The target is an HPt domain-containing protein from unclassified Bacillota.

Target sequence: MEENISLFIKDMGIDSLEDIVGLYQDFMDECNQLVLEIEKSFEENSFDMVFTEKLLHNLKGVSANLYVNEVFEKATILDDLLKTQDKNSYVYKEMFHLWQQVLAAYTVAKVGIINYFLQRGYNLTS

Starting binder: MKLSVKVAKNKEEKELVLAIKDEETGQYKFVKVPNPDVDKVDTEKPSPEDIKNIYEQLKELEGKGITKEEIDVAIEILEKQSQ

Predicted starting complex, target first:
């Protein structure tokens, strides 16, 4: 995350971390909710693939917007799989495996975001 | 349509950077708005003059990645934030 956030700042031309920290706090708050809803969807007796793809697409997009690249990459793989599945014929085990990879990437990304801003004097909450 | 707007500064280039978020999808649009007095802008409570400049610059981008409705809603949000 160090390099990713530094590149985001450079590309936007923002000269104060104070202006950015709120974006990354909002990112974590939004994505925490998306993750909870997606996890719930995988736990349902009847898997709602269309709904799950919608939420995953949102997670993918917001991750790209804020240069959270590892989440974006893993979410893209799963989103692409979800788009190609027939609701009557799908590979739940593969989707769940890819979801675990997205979750792992997100957990690492949150730690990286928190540490980046903490080292620079800003406290964020997970 | 439900948006949120955050304002950041780029003093070197004398511009504002608007982060316009679609609250339904979580997606952002980042818009750069020239402002010669950027140093003096309060990014949490922009003045009516700052908001007018933002509006005029966003109007020049209408149809180039931002819609009239998005512009109007974003300005309404900034006006409410400045109160």
């Amino acid at each position: 995350m160090e390099e990713n956030i530094s590149l985001f700042i450079k590309d936007m031309g923002i000269d104060s971390l104070e202006d950015i920290v709120g974006l990354y706090q909002d990112f974590m708050d939004e994505c925490n909710q998306l993750v909870l809803e997606i996890e719930k969807s995988f736990e349902e007796n009847s898997f709602d693939m269309v709904f799950t793809e919608k939420l995953l697409h949102n997670l993918k997009g917001v991750s790209a917007n804020l240069y959270v690249n590892e989440v974006f990459e893993k979410a893209t793989i799963l989103d692409d799989l979800l788009k190609t599945q027939d609701k009557n014929s799908y590979v739940y085990k593969e989707m769940f495996h890819l979801w675990q990879q997205v979750l792992a990437a997100y957990t690492v990304a949150k730690v990286g975001i928190i540490n980046y801003f903490l080292q620079r004097g800003y406290n964020l909450t997970s | 349509m439900k948006l949120s707007v955050k304002v950041a500064k780029n003093k070197e280039e004398k511009e504002l950077v608007l982060a316009i978020k679609d609250e339904e999808t979580g997606q952002y649009k980042f818009v750069k708005v020239p402002n010669p007095d950027v140093d003096k802008v309060d990014t949490e409570k922009p003045s009516p003059e700052d908001i007018k400049n933002i509006y005029e610059q966003l109007k020049e981008l209408e149809g180039k990645g931002i819609t009239k409705e998005e512009i109007d809603v974003a300005i309404e949000i900034l006006e409410k934030q400045s109160q």

Every structure and binding outcome here is a computed prediction, with nothing measured in the lab.

The first trial makes Gln27Asn + Tyr28Ser in the binder's third strand. Gln27 lies against the target's Gly61 and hydrogen-bonds to the backbone of Asn58, while Tyr28 contacts Leu23, Val62 and Asn65 and bonds to Asn65 through its own backbone. By the model, the pair is less likely to bind, so the starting design remains the reference, the best so far. No reliable complex emerges. Both replacements are shorter and may fall short of the target's helices, though their effects can't be separated.

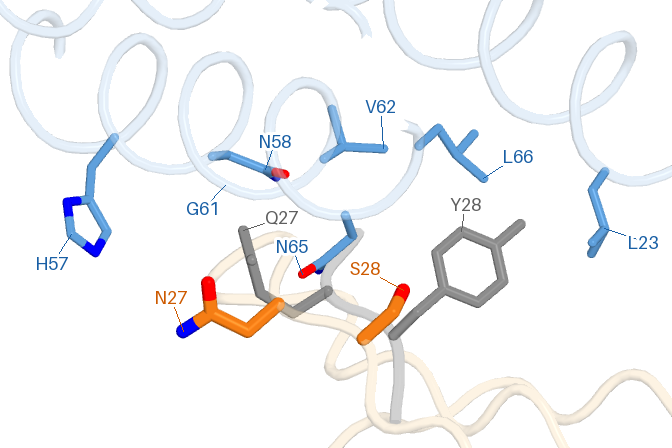
Gln27Asn + Tyr28Ser near the target's Leu23, Asn58, Gly61, Val62 and Asn65, with old side chains gray, new ones orange and target residues blue. In every panel, a dashed line is a polar contact in that particular model; the discussion ignores those that don't recur across predictions.

Next comes Glu15Lys, at a second-strand position with no lasting target contact. The model finds this binder more likely to bind, and it becomes the reference. Lys15 makes no lasting contact either, but the binder's Ala19 now meets the target's Leu23, and its Asn10 switches a hydrogen bond from the backbone of the target's Gly13 to that of Met12. The target is rich in acidic residues, so a more positive binder may suit it even at a distance.

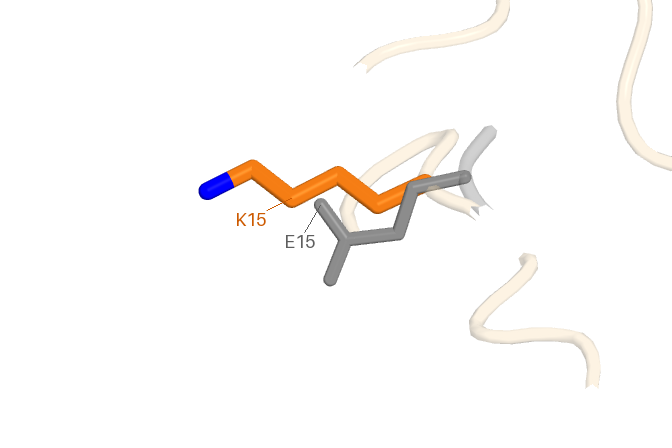
Glu15Lys, with no target residue near enough to draw.

Lys32Val changes a third-strand residue that rests on the target's Met12. Binding becomes far less likely in the model, which can no longer place the binder with confidence. Lysine's long hydrocarbon stem can cover a methionine while holding its charge near the target's Asp11, and short, branched valine probably does neither.

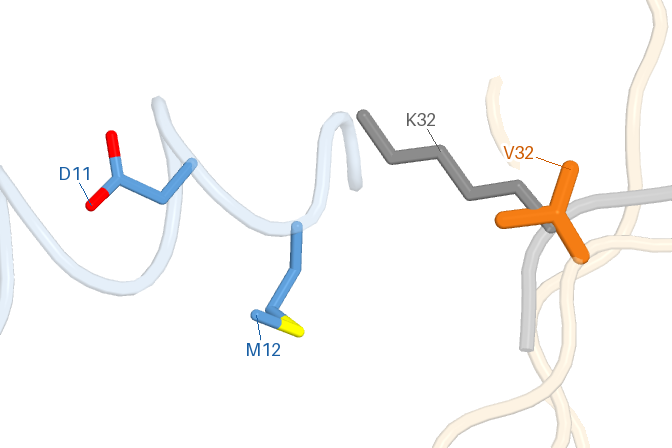
Lys32Val beside the target's Asp11 and Met12.

On the same strand, Phe30Val replaces a ring that contacts the target's Phe8, Met12 and Asn65. The mutant is much less likely to bind, by the model, and has no dependable docked arrangement. Valine is hydrophobic too, but presumably too small to fill the space between these residues.

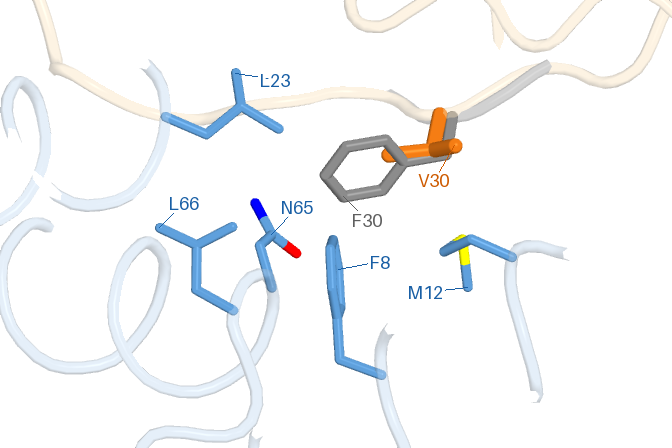
Phe30Val among the target's Phe8, Met12, Leu23, Asn65 and Leu66.

Val17Ala trims a second-strand side chain that only grazes the target's Met12. The model rates it less likely to bind and settles on no clear complex. So light a contact hardly explains that; valine favors strands more than alanine does, and may help hold the binder's sheet in shape.

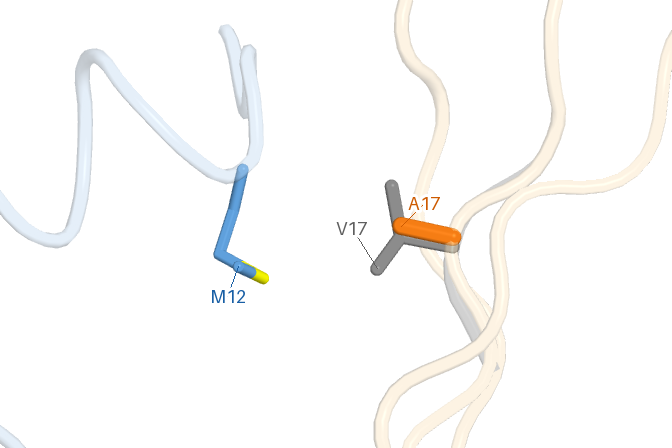
Val17Ala near the target's Met12.

Farther along that strand, Lys21Glu reverses the charge of a residue that lies against the target's Glu30 and forms a salt bridge with it. The predicted chance of binding falls, and the binder's position becomes uncertain. A glutamate here would face both Glu30 and nearby Asp26, so repulsion is a likely cause.

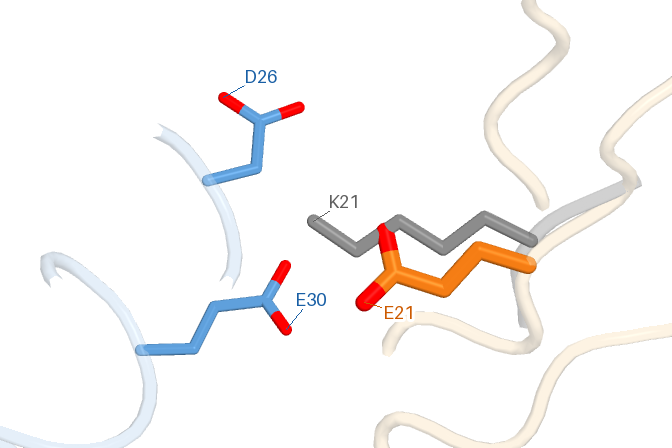
Lys21Glu near the target's Asp26 and Glu30.

The next trial combines Ala8Arg + Gln27Thr. In the first strand, Ala8 sits against the target's Ile14 and Asp19, while Gln27 touches Gly61 and hydrogen-bonds to the backbones of Asn58 and Val62. Together they leave the binder far less likely to bind, according to the model, with no trustworthy complex to inspect. Arginine may be too bulky for alanine's spot, threonine may be too short to reach the target's backbone, or both.

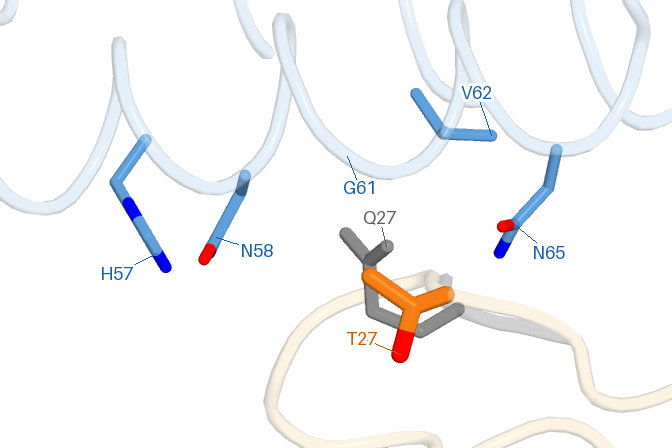
Gln27Thr, one mutation of the pair, beside the target's His57, Asn58, Gly61, Val62 and Asn65.

Ala8Ser adds just a hydroxyl to the methyl group lying against the target's Ile14 and Asp19. By the model, this design is far more likely to bind, and it takes over as the reference. Ser8 keeps the Ile14 contact and hydrogen-bonds to Asp19. Nearby, the binder's Lys6 leaves the target's Leu23 and forms a salt bridge with Asp19, Lys9 loses its backbone bond to that aspartate, and Asn10 bonds to Gly13 again. Serine seems to suit the site by giving the carboxylate a partner while adding almost no bulk.

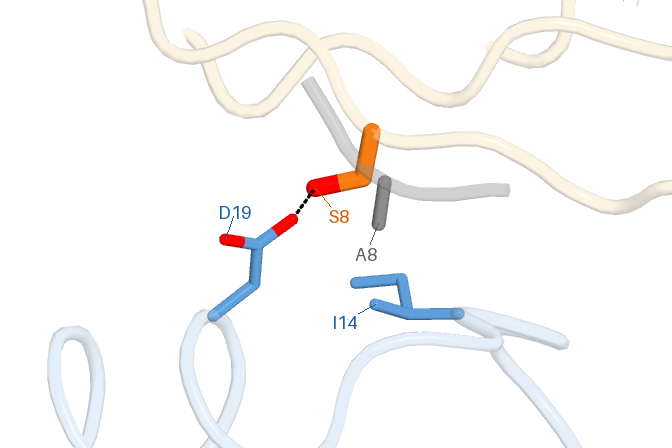
Ala8Ser beside the target's Ile14 and Asp19.

Tyr28Ile puts a branched hydrophobic side chain in place of the ring that touches the target's Leu23 and Asn65. The model judges binding much less likely. Ile28 keeps the backbone hydrogen bond and the contact with Asn65 but misses Leu23, and the binder's Thr25 comes away from the target's Asn58. The position appears to need the reach and flat face of a ring as well as its hydrophobicity.

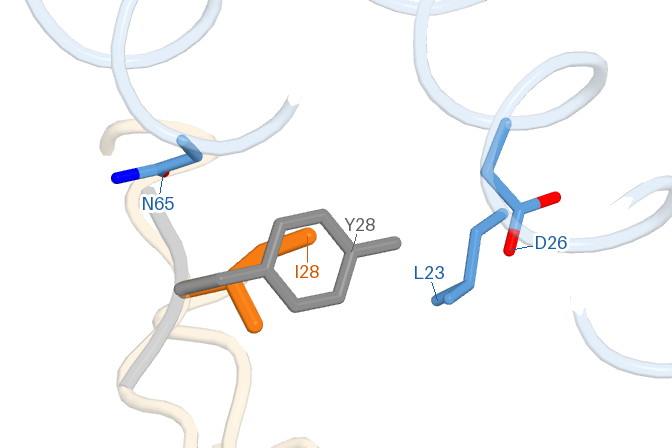
Tyr28Ile near the target's Leu23, Asp26 and Asn65.

Two loop residues change in Lys11Arg + Glu23Lys. The binder's Lys11 bonds through its backbone to the target's Asp15, and its Glu23 has no stable contact in the reference. This combination is more likely to bind in the model, and both mutations pass into the new reference. Arg11 keeps the backbone bond, lies against Asp15 and adds a salt bridge to it, while Asn10 shifts its bond back to the target's Met12. Lys23 has no stable partner but makes the binder more positive. Either mutation could account for the gain.

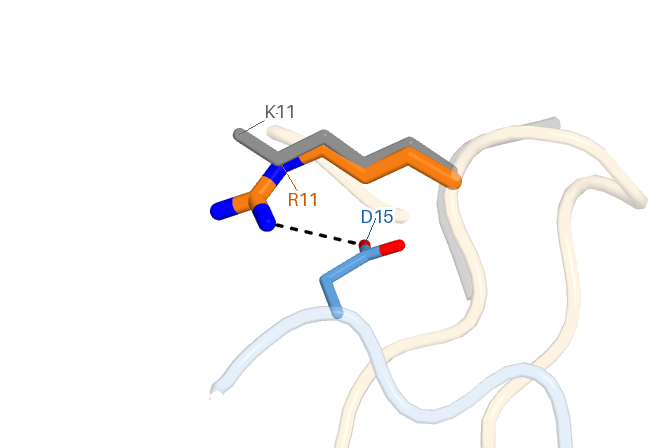
Lys11Arg, one mutation of the pair, with the target's Asp15.

Lys6Tyr replaces the first-strand lysine that forms a salt bridge with the target's Asp19. Predicted binding is now far less likely. Tyr6 rests on the target's Leu23 and the salt bridge is gone, while the binder's Phe30 loses touch with Leu23 and Tyr28 with Val62. The new ring apparently gives up a useful charge pair and disturbs the aromatic residues already in place.

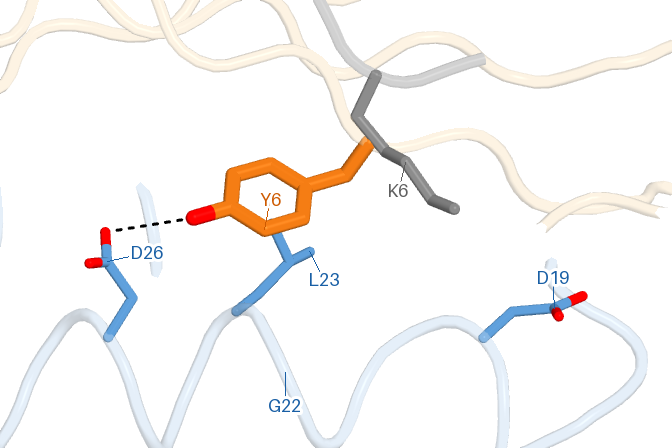
Lys6Tyr near the target's Asp19, Gly22, Leu23 and Asp26.

Lys9Arg keeps the positive charge on a first-strand residue whose backbone hydrogen-bonds to the backbone of the target's Asp15. The model makes the mutant much less likely to bind. Arg9 forms the same bond and nothing else shifts at the interface, so the contacts leave this drop unexplained.

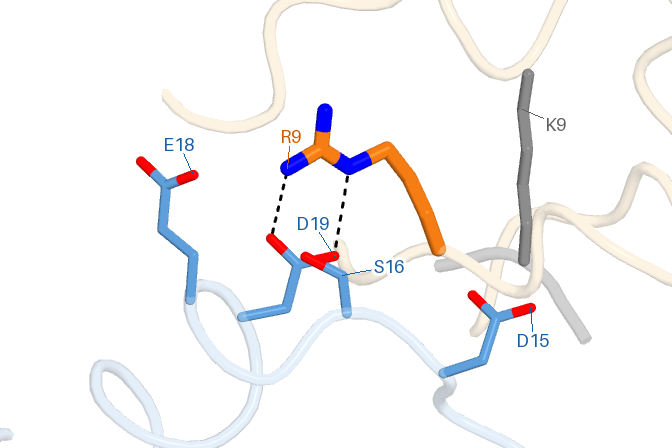
Lys9Arg near the target's Asp15, Ser16, Glu18 and Asp19.

Pro34Ser alters a third-strand residue with no regular target contact. The modelled likelihood of binding is about the same, and the reference keeps its proline. Ser34 also stays clear of the target, which probably explains the indifference, although the binder's Tyr28 does lose contact with the target's Val62.

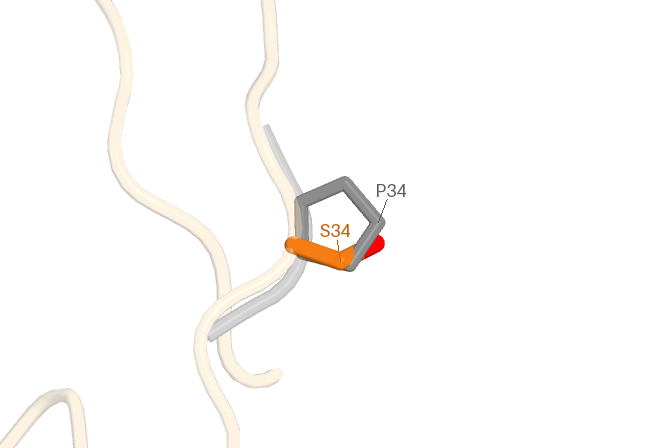
Pro34Ser, with no target residue within drawing distance.

In Arg11Lys + Phe30Trp, one mutation removes the arginine paired with the target's Asp15. The other enlarges a ring that by now touches the target's Phe8, Met12, Leu23, Asn65 and Leu66. The result is far less likely to bind, by the model. Lys11 keeps only the backbone bond. Trp30 holds on to Phe8 and Met12 and hydrogen-bonds to Asn65, but loses both leucines, and the binder's Lys6 loses its salt bridge to Asp19. Tryptophan may fit this patch poorly, though the change at position 11 could share the blame.

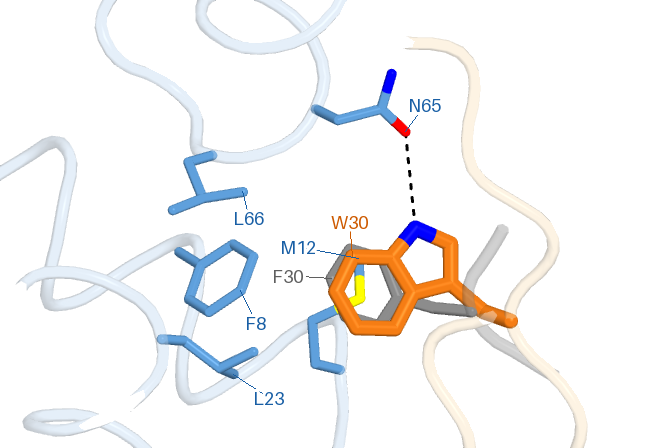
Phe30Trp, one mutation of the pair, among the target's Phe8, Met12, Leu23, Asn65 and Leu66.

Lys21Arg offers a different positive group in place of the lysine that bridges to the target's Glu30. In the model, binding is less likely. Arg21 still makes the salt bridge, the binder's Gln27 gains a hydrogen bond to the backbone of the target's Asn58, and Tyr28 gains one to Asp26 while leaving Val62. Charge alone is evidently not enough here, and the bulkier arginine may nudge Tyr28 out of its hydrophobic seat.

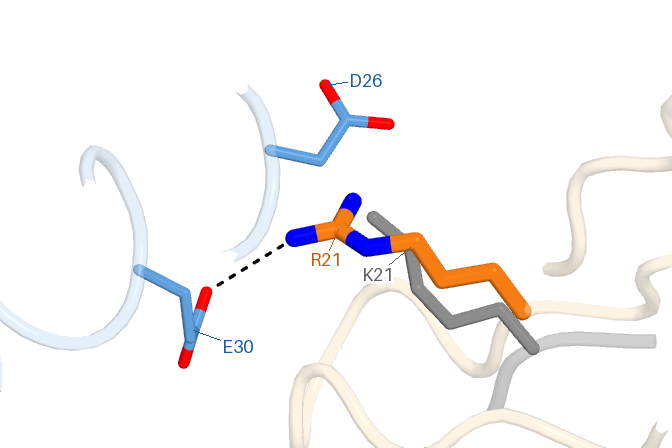
Lys21Arg near the target's Asp26 and Glu30.

Tyr28Glu puts an acid where the ring contacts the target's Leu23, Val62 and Asn65. The model sees a far lower chance of binding. Only the backbone bond to Asn65 survives at this position, and the binder's Thr25 loses the target's Asn58. Like isoleucine, glutamate fails to cover what the ring did, and it probably pays a further price for bringing negative charge near Asp26.

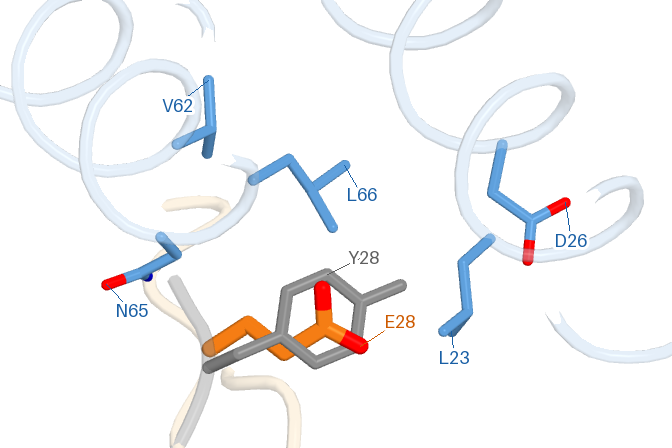
Tyr28Glu near the target's Leu23, Asp26, Val62, Asn65 and Leu66.

The best design overall carries Ala8Ser + Lys11Arg + Glu15Lys + Glu23Lys. By the model, it is far more likely to bind than the starting binder, and its interface is predicted with confidence.

Final binder: MKLSVKVSKNREEKKLVLAIKDKETGQYKFVKVPNPDVDKVDTEKPSPEDIKNIYEQLKELEGKGITKEEIDVAIEILEKQSQ

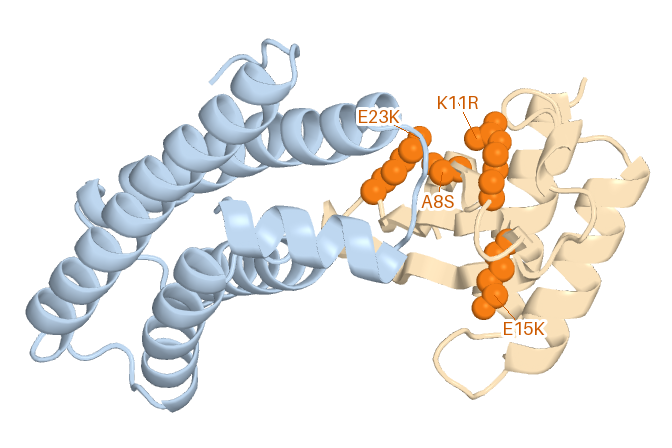
The whole final complex, with the target pale blue, the binder pale orange and side chains that differ from the start as orange spheres.

The predictions favor a binder that covers this target's hydrophobic patch with aromatic rings and meets the surrounding acids with positive or polar groups. On the third strand, that means Phe30 against the target's Phe8, Met12, Leu23, Asn65 and Leu66, Tyr28 against Leu23, Val62 and Asn65, and the long Lys32 over Met12. Val17 is worth keeping beside the target's Ile14, as is Gln27 beside Gly61, although that glutamine was never changed alone.

At the acidic edges, the model prefers a small hydrogen-bond donor, Ser8, together with Lys6 at the target's Asp19. It also favors Lys9 and Arg11 at the target's Asp15, and Lys21 at Glu30. Extra positive charge away from the contacts seems to help, with clearer evidence for the binder's Lys15 than for Lys23, which arrived together with Arg11.

The changes to avoid, by these predictions, are shrinking the side chains that cover the hydrophobic patch, putting acids at binder positions 21 or 28, and trading Lys6 for an aromatic ring. Even conservative swaps need care, since arginine fares worse than lysine at both 9 and 21.